Designing a minibinder against Culex salivary short D7 protein 4

The target is salivary short D7 protein 4 from Culex: MQYLSIVFMSLFAIDLTSANGVAVSKIDEIFVGMCEKNIKPKVPAQLCQIRKLLIDVATAETKAFGDCILKEFGYFDSNGKIDKSALAKDYSEQGFIGKDAELSSMIDDCEREFGTGINSVNYLLCITMEKDFAGVLNSRKKKEGKWLPENPVCK

The starting design is a 66-residue minibinder: MKPSERYALWRAAVEEAAKELGIEIDEALDEMSDLWLTTGDGPNNYPESLPGAVEAVKERLRAALA

Predicted structure:
Amino acid sequence: MQYLSIVFMSLFAIDLTSANGVAVSKIDEIFVGMCEKNIKPKVPAQLCQIRKLLIDVATAETKAFGDCILKEFGYFDSNGKIDKSALAKDYSEQGFIGKDAELSSMIDDCEREFGTGINSVNYLLCITMEKDFAGVLNSRKKKEGKWLPENPVCK
Amino acid sequence: MKPSERYALWRAAVEEAAKELGIEIDEALDEMSDLWLTTGDGPNNYPESLPGAVEAVKERLRAALA
């Protein structure tokens, strides 16, 4: 099952290595498996919440996961700040056009709420609550195939 | 209401609704996060009072787990 069709890095860095049962295809690993490998959830349900970007506690581990996710979506600039034009471009590419001002205001409000210590877990909270983000995420999943881990214990 | 406050209210409502329905809290959070991320029906769509939010969550959990 090959789902990856877009994002710049995955097209040129595909390694066709795969393994049975616990294997993550190179394509799938680029999305979800790459980011969650540094998480050691204490219970299975906690893993499932993390896979749905439902993170309410900023620890070294969840910040590392959040950093990875925002980088994989292309939303981070080199300074760990949200690249607002990249965010709006992704929305537009997924069919949500004309959102630039709304998204910029949402990020500004997020930074105002959390202050100079803002981290990726804070940004993820704000972005996931944006009303069209679910549509963006689902469009990415449909275009890129199964970007959840190959071993879906969550259902 | 601030995003963090809306999220905290929604999470509290999910936990209380789960308790009232006899559902494991983590299972209820899983169902409610699925609803949120598949349809956009998330914390911004719930009443700003805990009792109201709890009833709205119970309605969704009953529909999802029926």

All structures and binding effects here are computed estimates, which only experiments could confirm.

We begin with D26→S in the binder's second helix, a swap predicted to be neutral. The aspartate rests against target A45 and hydrogen-bonds to Q49, while the shorter serine finds no lasting partner. Those contacts therefore seem dispensable here. The starting design remains our template, the best design so far.

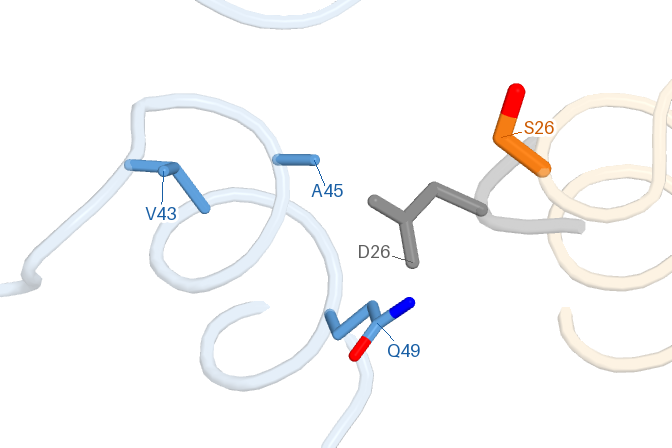
D26→S near target V43, A45 and Q49, with the old side chain gray, the new one orange and target residues blue. The close-ups each come from a single predicted structure, whose polar contacts are dashed; the discussion ignores those that don't recur across predictions.

Further along that helix, D34→H is predicted to strengthen binding. The aspartate has a salt bridge with target K52, whereas the histidine only grazes target V24. Backbone hydrogen bonds from binder D30 to target K52 and binder T38 to target N138 also disappear. These contacts do not explain the gain, but H34 enters the template.

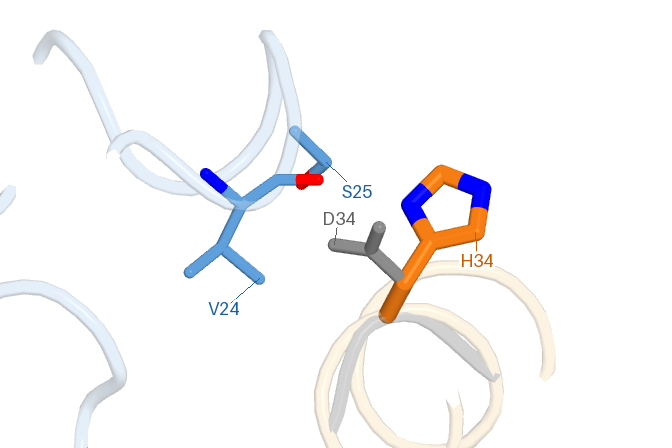
D34→H near target V24 and S25, with the old binder laid onto the new pose.

In the first helix, Y7→D is expected to hurt. The tyrosine lies against target L54, D56 and L125, while the aspartate touches L125 and M129, and binder L29 loses target L54. A small charged group may cover this largely nonpolar patch less well, at least in this template. We keep Y7.

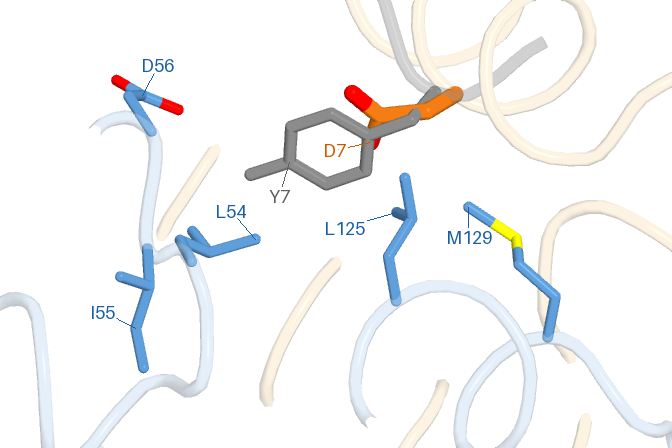
Y7→D with target L54, I55, D56, L125 and M129.

P43→I, in the loop after the second helix, brings a large predicted loss. Both residues touch target M129, so the contacts offer little explanation. Proline restricts the backbone, and it may hold this loop in a shape that isoleucine cannot.

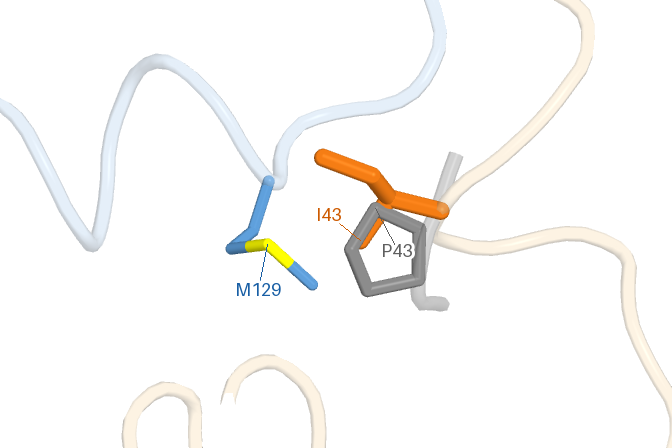
P43→I beside target M129.

Back in the second helix, L37→F is predicted to impair binding severely. The leucine sits loosely among several target residues, including K52, L53, A134 and N138. With phenylalanine the binder cannot be placed reliably, so we have no new contacts to interpret. The template keeps its leucine.

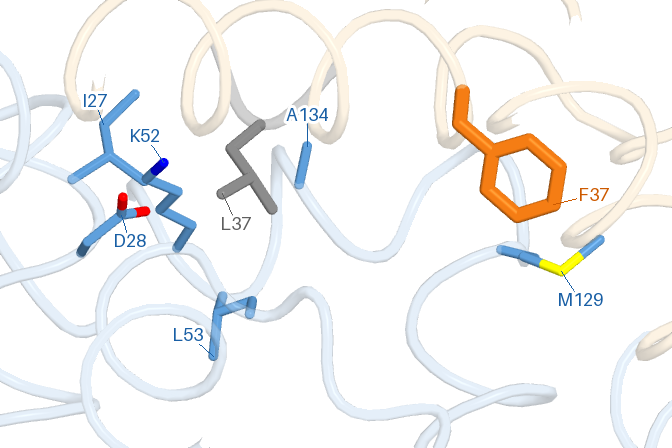
L37→F near target K52, L53, M129 and A134, with the variant laid onto the earlier pose.

The loop swap N44→Y is predicted to be deleterious. Asparagine hydrogen-bonds to the backbone of target M129, and tyrosine merely leans on that residue. Binder W36 also loses its bond to the target's T128 backbone. Binder Y7 picks up target I55, but apparently this does not make up for the lost polar anchors.

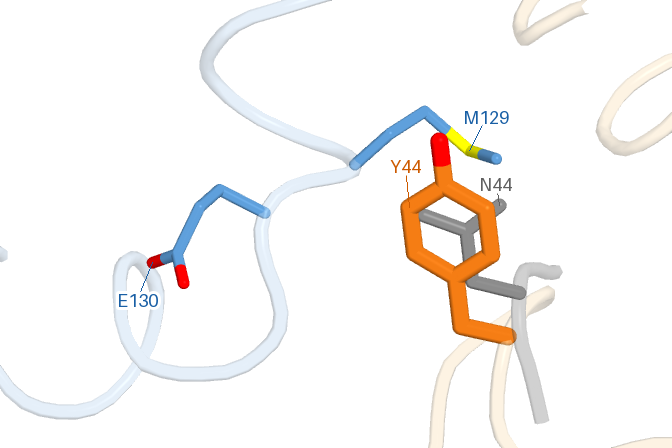
N44→Y with target M129 and E130.

At the start of the first helix, P3→T gives a large predicted gain. In the template, proline touches target C126. Threonine keeps that contact, adds L125 and M129, and makes a backbone hydrogen bond to target E113, while binder S4 gains target F114. Unlike proline, threonine has a backbone NH, and the exposed NH groups at the start of a helix are natural partners for a glutamate. That bond and the snugger fit probably both contribute. T3 is carried forward.

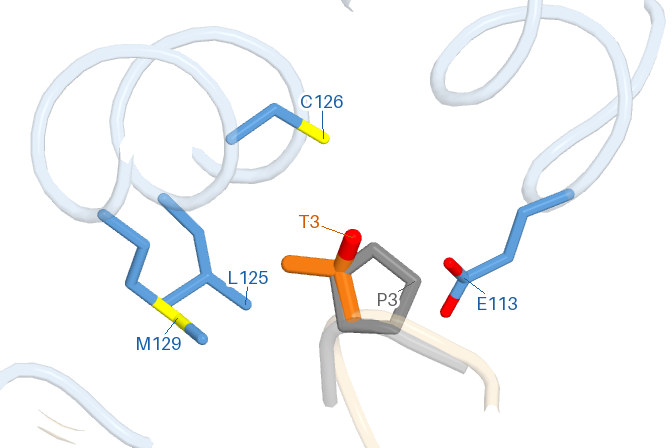
P3→T with target E113, L125, C126 and M129.

Reversing a charge in the same helix, R11→E is predicted to weaken binding. Arginine forms a salt bridge with target D56, whereas glutamate puts one negative charge beside another. The binder shifts, its W10 leaves target L54, and its S33 and H34 lose hydrogen bonds to target K52 and D28. Repulsion is the likely cause, and R11 stays.

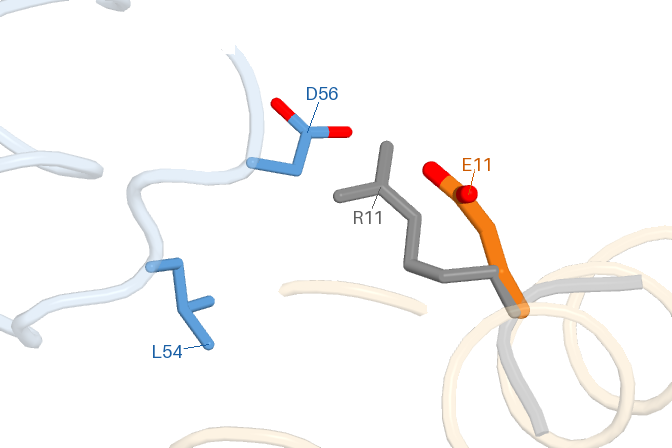
R11→E with target L54 and D56.

The next variant combines S4→H, Y7→V, R11→E and H34→R, and is predicted to be strongly deleterious. In the template, these positions hold target E113 and F114, the patch around L125, D56 and D28, respectively. The variant has no dependable placement. R11→E is already unfavorable alone, but we cannot divide the loss among the swaps.

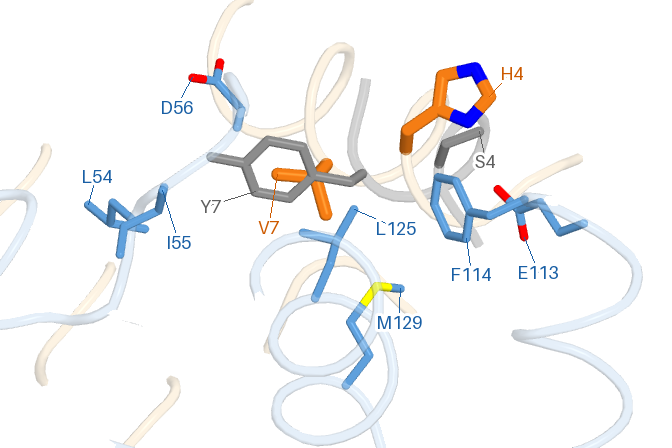
Y7→V and S4→H with target L54, D56, E113, F114, L125 and M129.

W36→Y, in the second helix, is a predicted loss. Tryptophan lies against target T128 and M129 and hydrogen-bonds to the T128 backbone. Tyrosine touches L53 and M129 and bonds to the backbones of both T128 and M129. That looks adequate, so the contacts leave the loss unexplained. Perhaps the larger indole ring fills the space better.

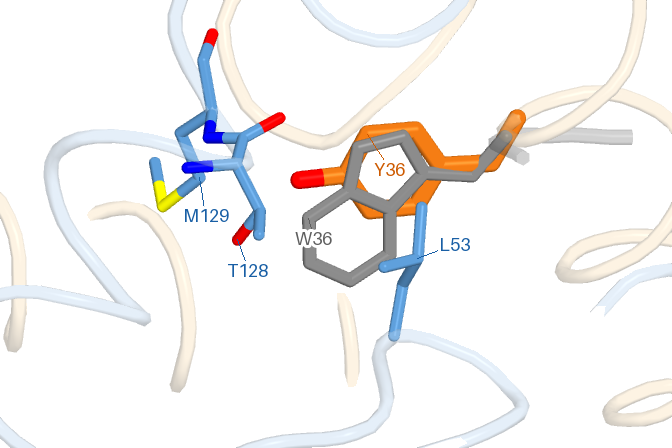
W36→Y with target L53, T128 and M129.

Near the binder's N terminus, K2→Y is predicted to make little difference. Lysine and tyrosine both rest against target E113, suggesting that this contact does not depend on a positive charge. The template is unchanged.

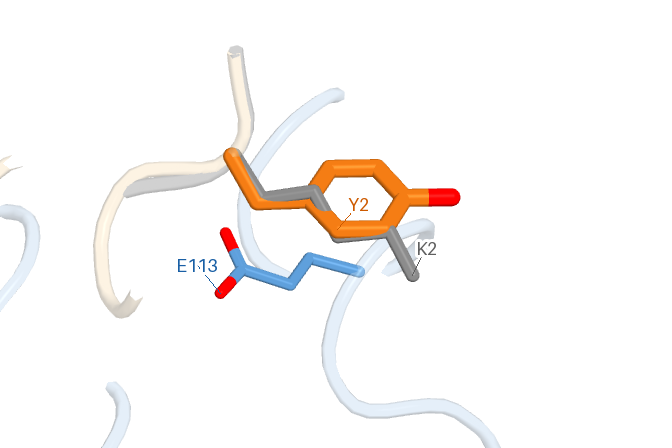
K2→Y beside target E113.

Together, K2→E, R6→Q, H34→N and N44→V are expected to hurt badly. The original residues touch target E113 through K2, D28 through H34, and M129 through R6 and N44. No trustworthy complex emerges for the variant. An acid near E113 and the removal of the asparagine that bonds to M129 are plausible liabilities, though neither is isolated here.

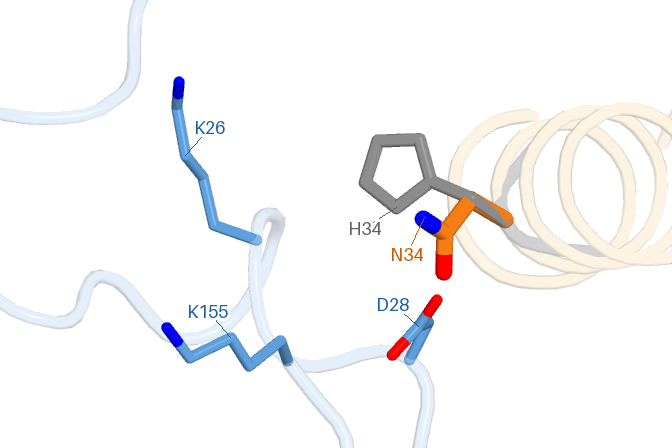
H34→N near target K26, D28 and K155, with the variant laid onto the earlier pose.

With T3→N, S4→R, R6→L and L37→F, binding is predicted to weaken. Binder positions 3 and 4 keep their backbone bonds to target E113, but the serine's side-chain bond is gone, as is the contact between position 3 and target C126. L6 still touches target M129. F37 now settles against target K52, T128 and L137, so bulk alone seems not to rule out a residue there. No single swap can be blamed.

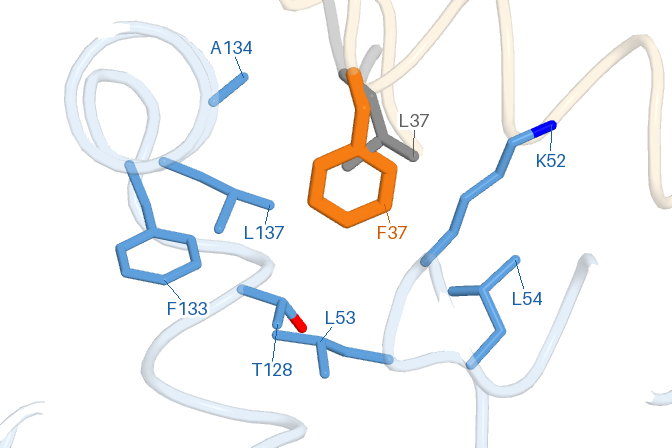
L37→F with target K52, L53, L54, T128, A134 and L137.

A variant carrying K2→T, Y7→L, S33→D and P43→Y shows a large predicted loss. The template's S33 hydrogen-bonds to the backbone of target K52 and touches L54, while the other positions meet target E113, D56, L125 and M129. The variant's placement is too uncertain to read. Losing P43 fits the earlier result with isoleucine, but the other swaps may matter too.

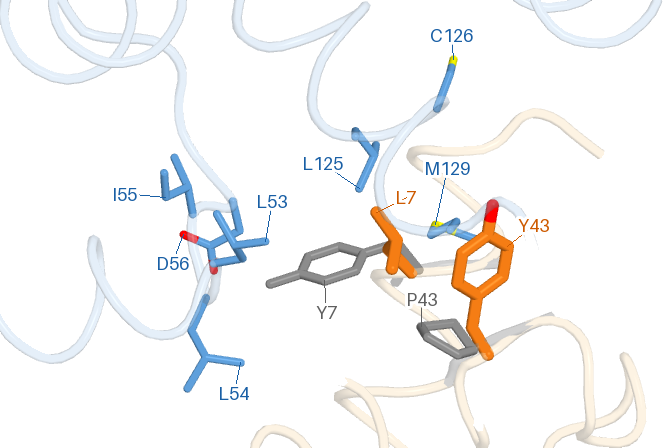
Y7→L and P43→Y near target L54, D56, L125 and M129, with the variant laid onto the earlier pose.

At the end of the second helix, T39→E is predicted to be neutral. Threonine only brushes target A134, and glutamate makes no persistent contact. A position this peripheral seems able to accept a charge, but we keep the template.

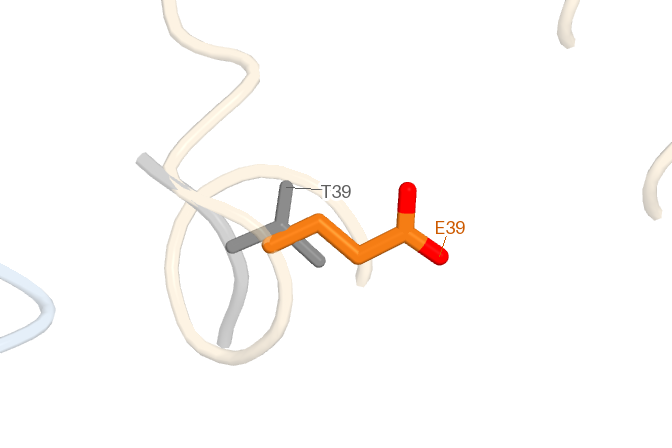
T39→E, with no target residue close enough to be drawn.

Taken alone, T3→N is predicted to impair binding. Asparagine keeps the backbone bond to target E113 and the contact with M129, but lets go of L125 and C126. Binder H34 also loses its bond to target D28. So a free backbone NH seems to be only part of threonine's advantage, with its compact, branched side chain supplying the fit.

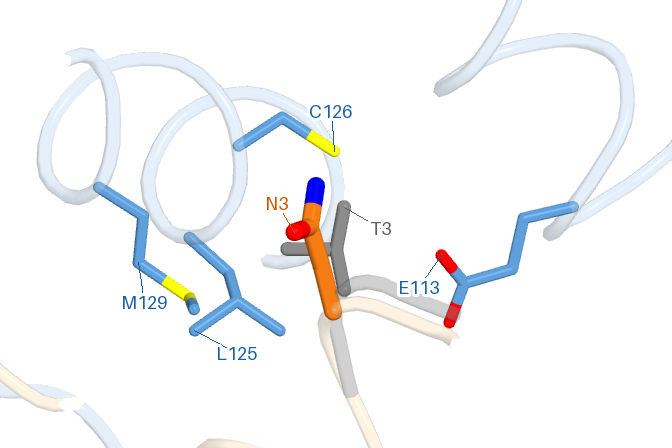
T3→N with target E113, L125, C126 and M129.

Now Y7→D, S33→A, L37→R and V57→A arrive together, and the combination is predicted to be beneficial. The binder shifts on the target. Like leucine, R37 touches target K52 and makes a backbone bond to N138, but it also hydrogen-bonds to the backbones of K52 and L53 and lies against T128. Arginine's long chain and polar tip are well suited to reaching backbone carbonyls. A33 gives up the serine's bond to target K52 but nestles against K52 and L54. D7 retains only target L125, and position 57, in the third helix, has no steady contact before or after.

Elsewhere, binder R11 gains target L54 and I55, and binder D26 gains a backbone bond to target Q49. R37 is a tempting explanation, but no variant isolates it, and Y7→D alone is unfavorable in an earlier template. All four swaps are carried forward.

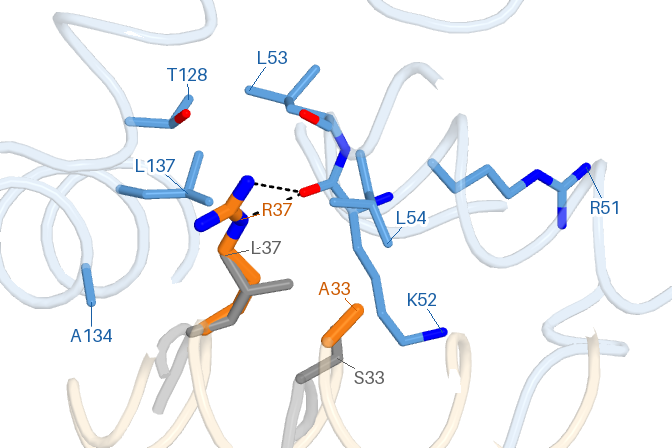
L37→R and S33→A with target K52, L53, L54, T128, A134 and L137.

On this template, S4→A, E27→D, R37→N and A64→V are predicted to weaken binding sharply. The variant cannot be positioned with confidence. Alanine lacks the hydroxyl that bonds to target E113, and asparagine is probably too short to reproduce arginine's bonds to target K52 and L53. Binder E27 only skims target A45, and A64 has no regular partner, so suspicion falls on positions 4 and 37, without proof.

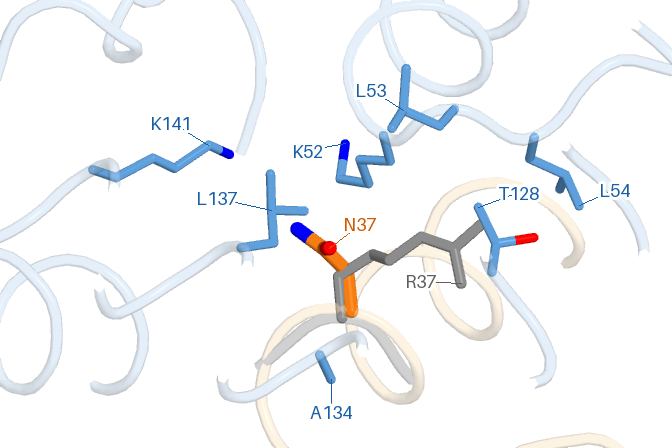
R37→N near target K52, L53, T128 and L137, with the variant laid onto the earlier pose.

W36→L is also predicted to be strongly deleterious. The template's tryptophan now simply rests on target M129, yet with leucine no reliable binding arrangement appears. Taken with the tyrosine result, this suggests that the broad aromatic surface matters, whether against the target or in supporting the binder's own shape.

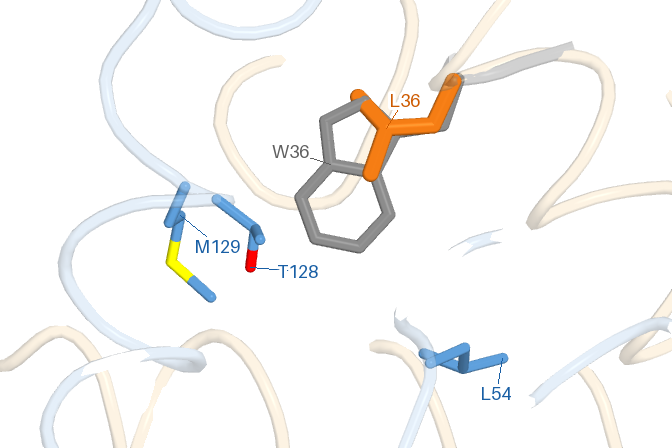
W36→L near target L54, T128 and M129, with the variant laid onto the earlier pose.

The best design overall carries P3→T, Y7→D, S33→A, D34→H, L37→R and V57→A. Its modelled interface is confident, and it is predicted to bind much better than the starting design.

Its sequence is: MKTSERDALWRAAVEEAAKELGIEIDEALDEMAHLWRTTGDGPNNYPESLPGAVEAAKERLRAALA

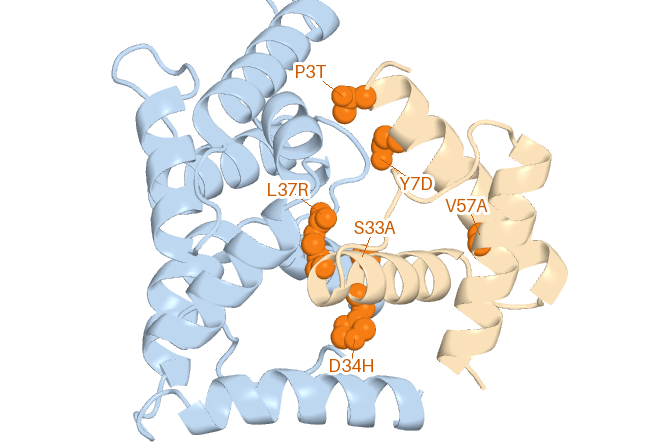
The whole final complex, with the target pale blue, the binder pale orange and side chains that differ from the start as orange spheres.

So what does this target want? At the start of the binder's first helix, the predictions favor a backbone free to hydrogen-bond with target E113, and threonine at position 3 to fit against target L125, C126 and M129. Binder S4 adds a hydroxyl bond to E113, though it is never changed alone. Further along, they favor a positive residue at 11 facing target D56, with binder W10 lying on target L54. Around target M129, they favor a large aromatic at binder position 36, proline at 43 and a hydrogen-bonding asparagine at 44.

Along the target's K52 to L54 stretch, the favored design places a small A33 and a long R37 that reaches the backbone, although these are supported only as part of a combination that includes D7. Histidine is preferred over aspartate at binder position 34, for reasons the contacts leave open. Positions 2, 26 and 39 tolerate the swaps tried. The predictions argue against an acid at 11, a smaller side chain at 36, proline or asparagine at 3, phenylalanine at 37, and bulky replacements for the loop's P43 and N44.